# Sequence changes in a minibinder for a Sulfuricurvum WGR domain-containing protein

The target was a WGR domain-containing protein from Sulfuricurvum.

Target sequence: MKMTMTRSVKGRIRYYTIELIPNLFSEWMVVRTYGSIKKLKPTGVISEIYDSAETAAESMQSLICAKLKKGYTNRCALNNG

Starting binder sequence: GETVIFRKKSPAAALRSFLRLLAEMIRRGESGPVRFRFVSPNVSLARQRRLSRFMNRVYRELVLQ

This is the structural model for those sequences.
Amino acid sequence: MKMTMTRSVKGRIRYYTIELIPNLFSEWMVVRTYGSIKKLKPTGVISEIYDSAETAAESMQSLICAKLKKGYTNRCALNNG
Amino acid sequence: GETVIFRKKSPAAALRSFLRLLAEMIRRGESGPVRFRFVSPNVSLARQRRLSRFMNRVYRELVLQ
Repeated sequence: MKMTMTRSVKGRIRYYTIELIPNLFSEWMVVRTYGSIKKLKPTGVISEIYDSAETAAESMQSLICAKLKKGYTNRCALNNG
Repeated sequence: GETVIFRKKSPAAALRSFLRLLAEMIRRGESGPVRFRFVSPNVSLARQRRLSRFMNRVYRELVLQ
């Protein structure tokens, strides 16, 4: 599961990608990648490793809600589906 | 930079997860600036910081050097 959000900040477009990834040891990763859309390399990558899918999903949802409140918008528009 | 945060109930669980990740990174020849942190609601901040510093020291000594 992967979601990318963007925001315009002082004429610059920044992105924030959140990804939920399971591993082979019953661990769940919430990986956050962010930066400027004009640059190849992200400004930062933060991986948080949880013991349960429920806790990881709750963290992911909280991060998404926080970014939407800051003016980020979801790039995955549901047009013409 | 990259940061990896182990959100675990105990230092033992975090250390186990860290050692598995470290072994995999070494096996694949991965090396880069990564910071490691242990975060737990069940462990004092001092103990969380102590393990975090240990993990970063291990990474620096075994992977970055």

All structures and outcomes were computed rather than measured, with each change judged by how a predictive model rated the resulting interface.

## E61R

The first candidate carried E61R in the binder's second helix, and it came out ahead in the prediction. Neither glutamate nor arginine made a lasting contact with the target, so the contacts did not explain the benefit of reversing this charge. The candidate became the incumbent, the design on which further changes were made and against which they were judged.

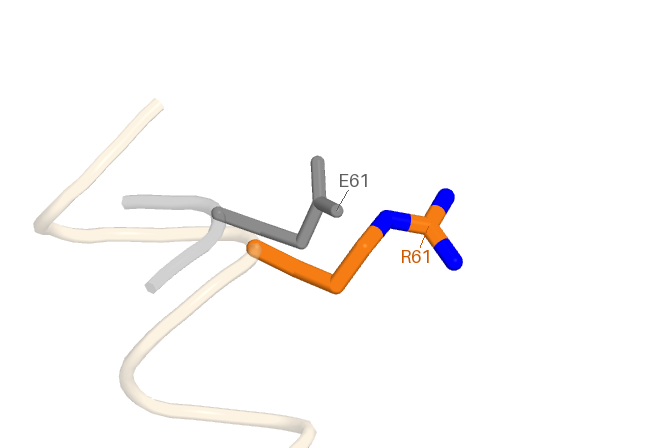
Binder change E61R, with the old side chain gray and the new one orange; target residues, blue in close-ups, are too distant to appear here. Here and below, any dashes link polar atoms that lie close in one sampled model; the text goes by what most predictions agree on, which may be fewer bonds.

## R20S

R20S, in the binder's first helix, was computed to be unfavorable. The arginine had rested against target F25, whereas serine found no steady partner. A hydrogen bond between binder R7 and target Y50 also disappeared. Serine was probably too short to reach the target from this helix, and R20 was retained.

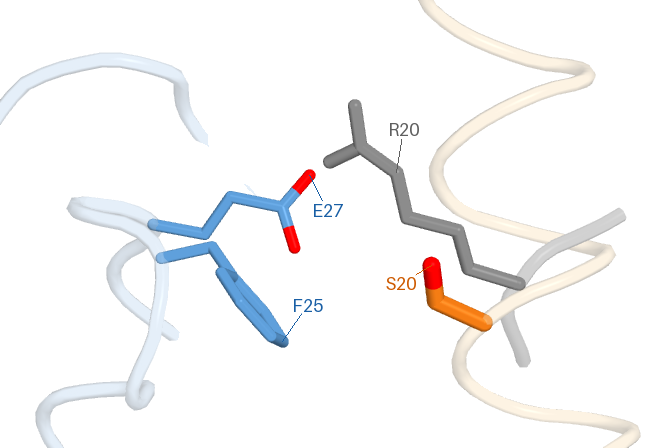
Binder change R20S, with target F25 and E27.

## E30Q

Removing a negative charge from a binder loop with E30Q left the prediction essentially unchanged. Neither side chain engaged the target consistently, which fitted the neutral result. The incumbent kept E30.

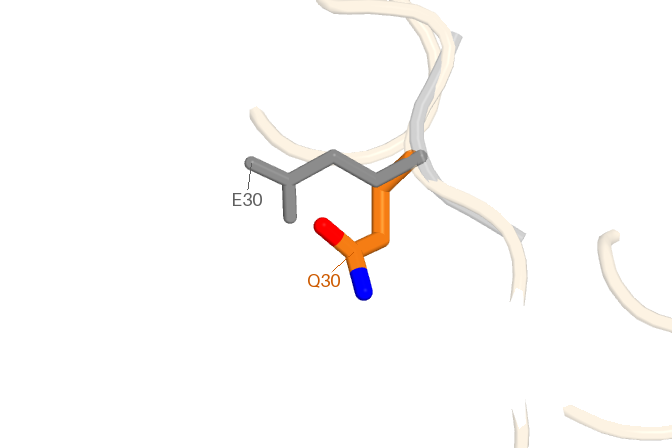
Binder change E30Q, with no target residue near enough to be shown.

## I5Y

With I5Y in the binder's first strand, the modelled interface deteriorated. Like isoleucine, tyrosine lay against target I46 and E48 and formed backbone hydrogen bonds with target S47 and I49. Nearby, binder V4 gained contact with target S47, while binder R7 lost its hydrogen bond to target Y50. The strands thus stayed paired, but the large ring may have fitted this surface less well than a compact aliphatic group. The change was dropped.

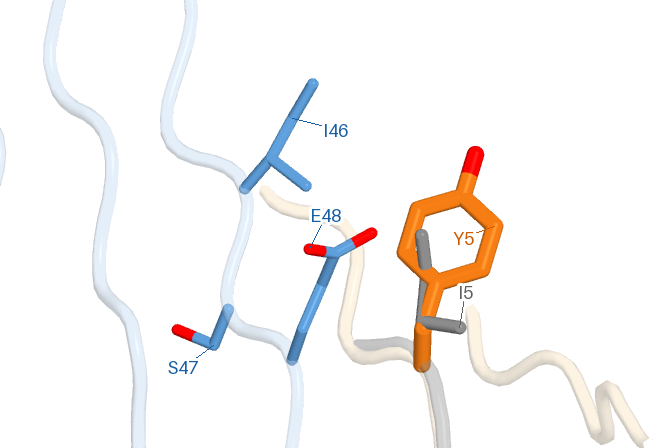
Binder change I5Y, with target I46, S47 and E48.

## F6L

One position along the same strand, F6L was predicted to diminish binding. Leucine preserved the contact with target I49, but binder V4 lost its own contact with that residue, and binder T3 came to rest against target I46. These shifts suggested that the broad phenylalanine ring supported the surrounding hydrophobic packing better than the smaller leucine did. F6 stayed.

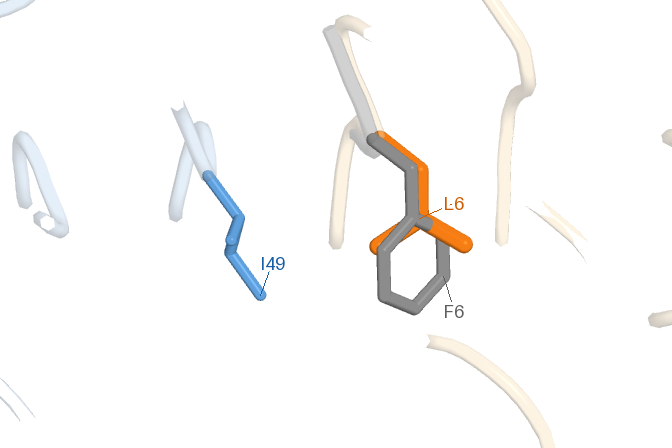
Binder change F6L, beside target I49.

## K8H

K8H, in the loop following the binder's first strand, was predicted to boost binding. Lysine had formed salt bridges with target E27 and D51 and had also leaned against the latter. Histidine gave up the salt bridges, but it hydrogen-bonded to target E27 and nestled against both I49 and D51. The backbone of binder K9 also gained a hydrogen bond to target D51.

Exposed salt bridges often contribute little, because water competes for the charges. A ring that combined hydrogen bonding with broader packing plausibly more than repaid their loss. The new incumbent carried K8H and E61R.

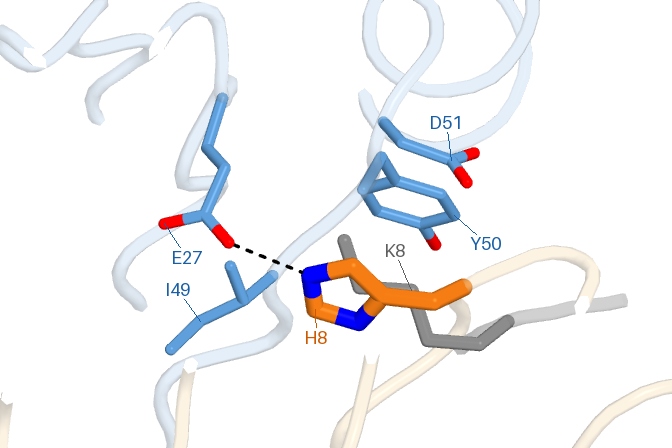
Binder change K8H, with target E27, I49, Y50 and D51.

## I5L and F6L

Made together in the binder's first strand, I5L and F6L were expected to hurt considerably. L5 kept the backbone bonds to target S47 and I49 and the contact with E48, and it also reached target I46. L6, however, only grazed target I49, against which phenylalanine had packed.

The weakened contact at position 6 was a plausible contributor. Because F6L alone had been tried on an earlier incumbent and I5L had not been isolated, the loss could not be divided between them. Neither was kept.

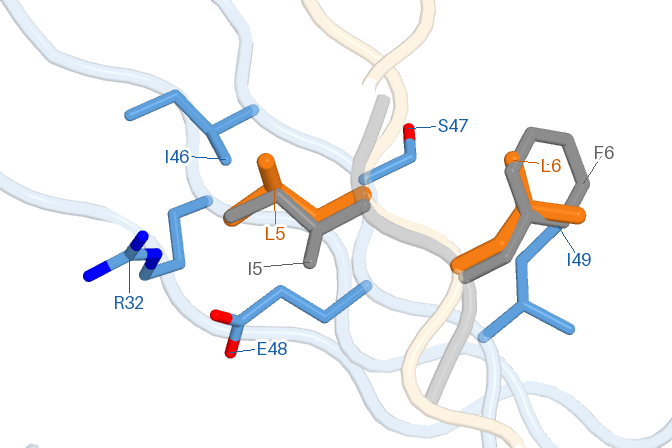
Binder changes I5L and F6L, with target R32, I46, S47, E48 and I49.

## R7K

The candidate with R7K, just beyond the binder's first strand, finished about level with the incumbent. Lysine still lay along target E48 and Y50 and kept the backbone bond to target I49, but it lacked arginine's salt bridge to E48. That charge pair therefore seemed to add little to the packing and backbone pairing. The incumbent was unchanged.

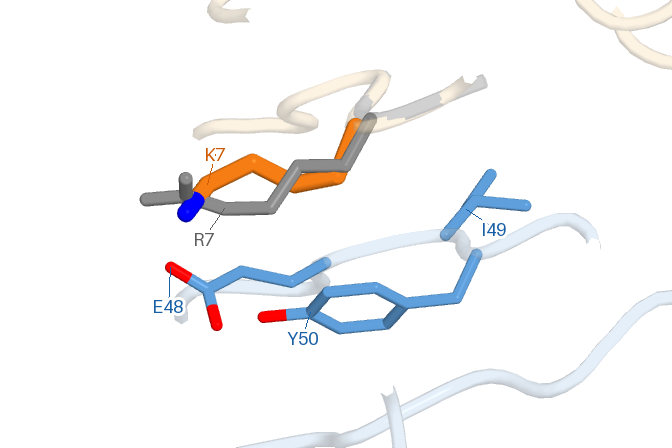
Binder change R7K, with target E48, I49 and Y50.

## H8N

The binder loop change H8N came out far behind in the prediction. Histidine's hydrogen bond to target E27 and its packing against I49 and D51 vanished, and in the altered pose asparagine merely brushed target Y50 and T55. Binder K9 lost its backbone bond to target D51, instead packing against that residue and forming salt bridges with it and target E27.

Asparagine can form hydrogen bonds, but its small amide apparently could not fill the ring's place, and the new salt bridges did not compensate. H8 was retained.

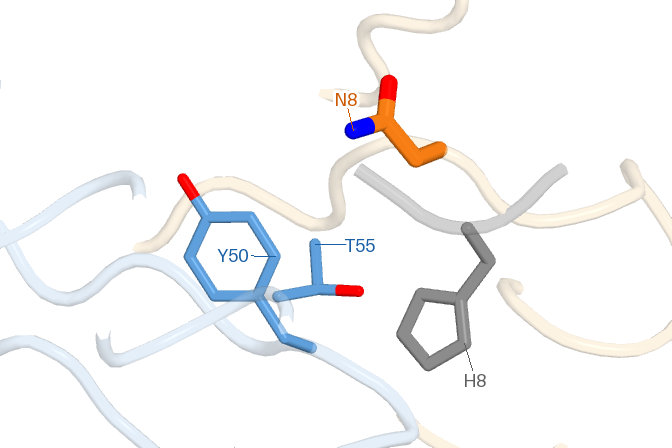
Binder change H8N, with the old binder laid onto the new pose and target Y50 and T55 shown.

## F6Q

F6Q, in the binder's first strand, was computed to be strongly unfavorable. Phenylalanine had packed against target I49, but the glutamine candidate could not be placed reliably on the target, so no new contacts could be assigned. Taken with the leucine results, this suggested that the position needed both bulk and hydrophobicity. The change was discarded.

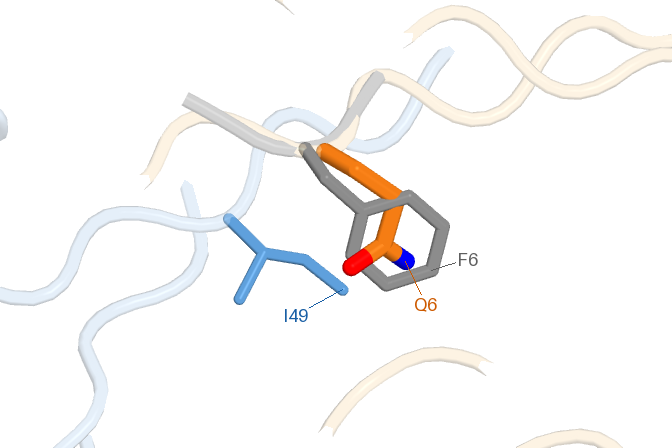
Binder change F6Q, with the candidate laid onto the earlier design's pose beside target I49.

## R20M

The modelled interface deteriorated when the binder's first helix received R20M. In the incumbent, arginine both lay against target F25 and formed a salt bridge with target E27. Methionine preserved only the packing. Since serine had also fallen behind, the position appeared to favor length combined with a positive charge, and R20 stayed.

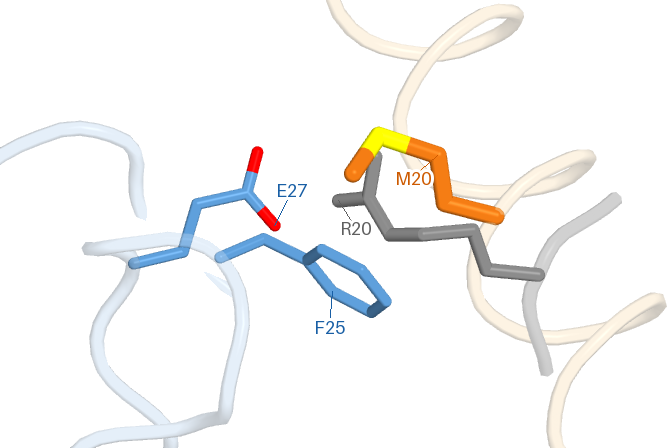
Binder change R20M, with target F25 and E27.

## K9S

K9S, in the loop after the binder's first strand, made no appreciable difference to the prediction. Serine kept the backbone hydrogen bond to target D51 and added another hydrogen bond to the same residue. The backbone seemed to matter more here than either side chain, and the change was not carried forward.

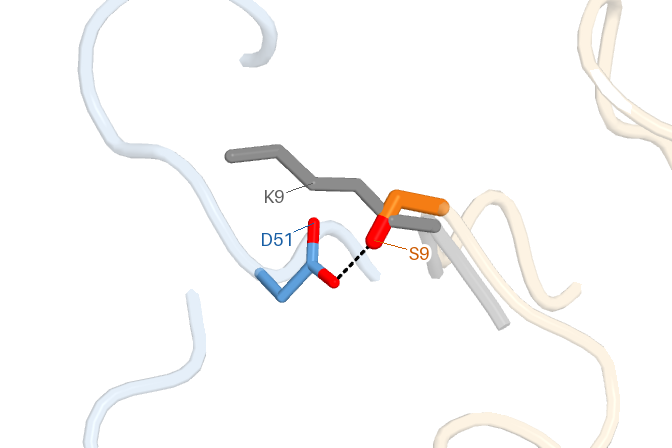
Binder change K9S, beside target D51.

## H8D

Placing an acid in the same loop with H8D was predicted to diminish binding sharply. Aspartate lost histidine's contacts with target E27, I49 and D51 and only skimmed target Y50 and T55. Binder K9 again exchanged its backbone bond to target D51 for packing there and salt bridges to target E27 and D51.

Repulsion from these acidic residues may have contributed. However, neutral asparagine had produced the same pattern, which pointed to the loss of histidine's reach and packing as the shared cause. The incumbent kept H8.

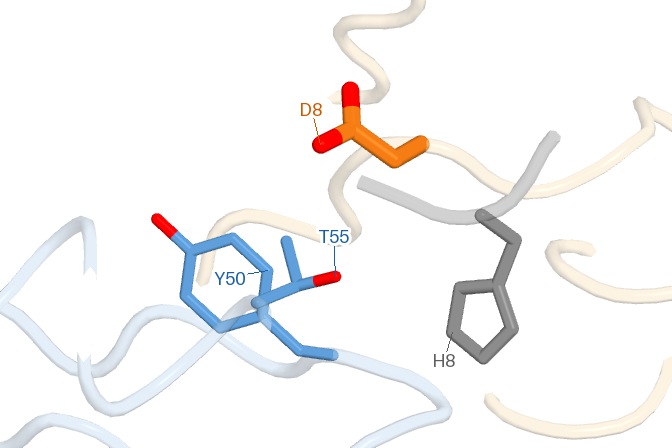
Binder change H8D, with the old binder laid onto the new pose and target Y50 and T55 shown.

## I5T

I5T, in the binder's first strand, was expected to hurt. Threonine maintained the backbone bonds to target S47 and I49 and the packing against target E48, so the contacts alone did not explain the decline. Threonine is branched like isoleucine, but smaller and more polar. Together with I5Y, the result suggested a preference for a medium-sized nonpolar side chain, and I5 remained.

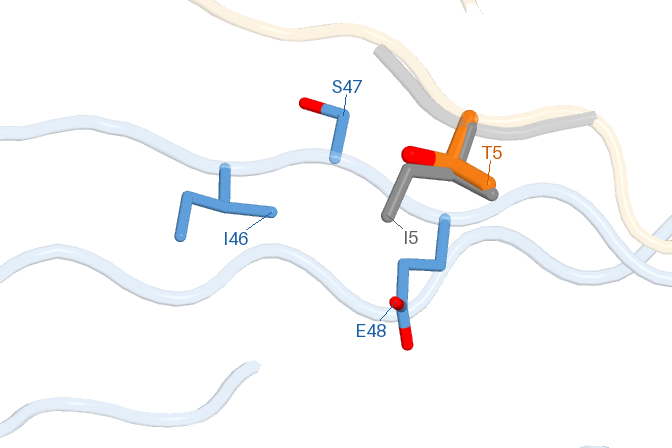
Binder change I5T, with target I46, S47 and E48.

## E2D

Shortening an acidic side chain near the binder's N-terminus with E2D was computed to be roughly neutral. Aspartate touched target V45 as glutamate had, although binder G1 lost its backbone bond to that residue. This end of the strand appeared to tolerate a little loosening. The incumbent retained E2.

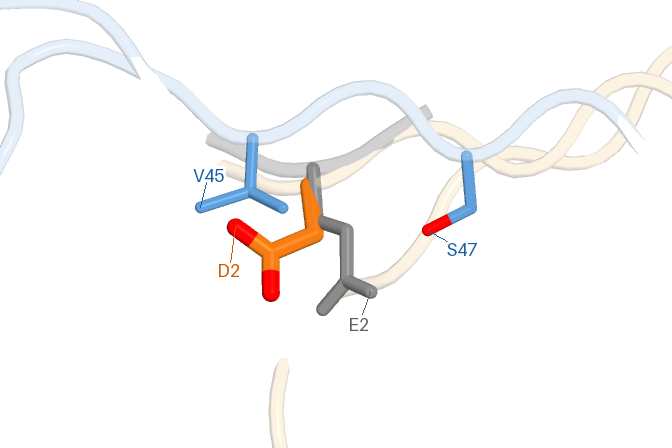
Binder change E2D, with target V45 and S47.

## T3S and R7H

With T3S in the binder's first strand and R7H in the adjoining loop, the modelled interface improved. S3 made the same backbone bonds to target V45 and S47 as threonine had. H7 preserved the packing against target E48 and Y50 and the backbone bond to target I49, while replacing the salt bridge to E48 with a hydrogen bond.

As with R7K, the salt bridge appeared dispensable. Neither change was tried alone, so the gain could not be credited to either one. Both were carried forward.

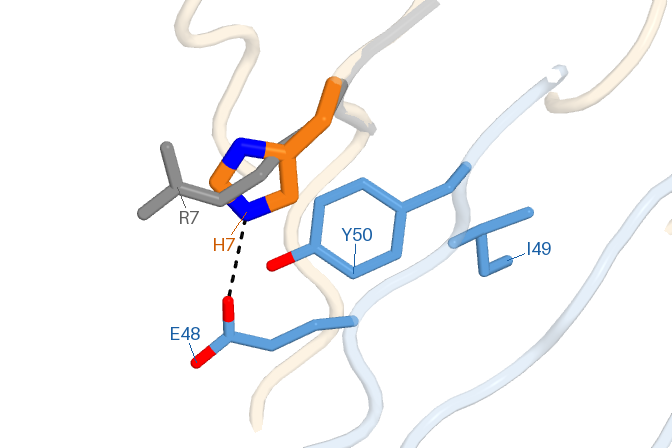
Binder change R7H, with target E48, I49 and Y50.

## T3S, R7H, K8H and E61R together

The best design overall combined these four changes. It came out far ahead of the starting binder in the prediction, and its interface was modelled with confidence.

Final binder sequence: GESVIFHHKSPAAALRSFLRLLAEMIRRGESGPVRFRFVSPNVSLARQRRLSRFMNRVYRRLVLQ

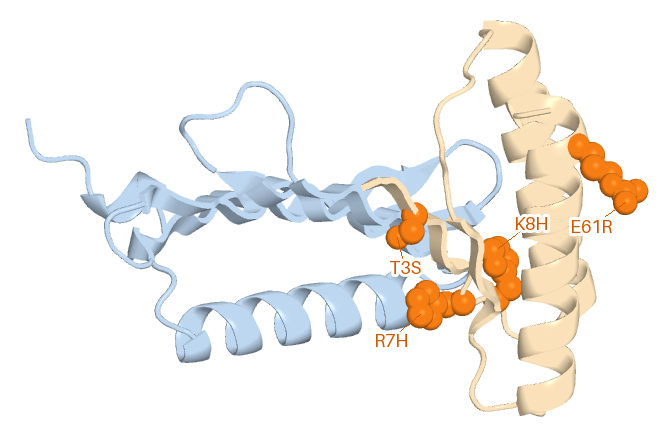
The whole final complex, with the target pale blue, the binder pale orange and the side chains that differ from the start as orange spheres.

## What the target wanted from a binder

The predictions favored a binder strand paired with the target's strand, through backbone hydrogen bonds from binder positions 1, 3, 5 and 7 to target T43, V45, S47 and I49. Nonpolar side chains accompanied this pairing, with binder V4 and F6 against target I49, and binder I5 against target I46 and E48. Isoleucine was preferred to tyrosine or threonine at position 5. Phenylalanine was preferred to leucine, and especially to glutamine, at position 6.

Beside the target's acidic E27 and D51, the predictions favored histidine at binder position 8, where it could both pack and hydrogen-bond. Lysine did less well, and the short asparagine and aspartate were the residues to avoid. From the binder's first helix, S17 hydrogen-bonded to target E27, while position 20 did best with a long, positive arginine that reached target F25 and E27.

Binder position 7 accepted arginine, lysine or, alongside T3S, histidine, each lying against target E48 and Y50. Binder positions 2, 9 and 30 tolerated the changes tried, and R61 was favored for reasons the contacts did not reveal. Overall, the predictions favored preserving the strand pairing and the close packing around it, and extra salt bridges did not make up for a poor fit.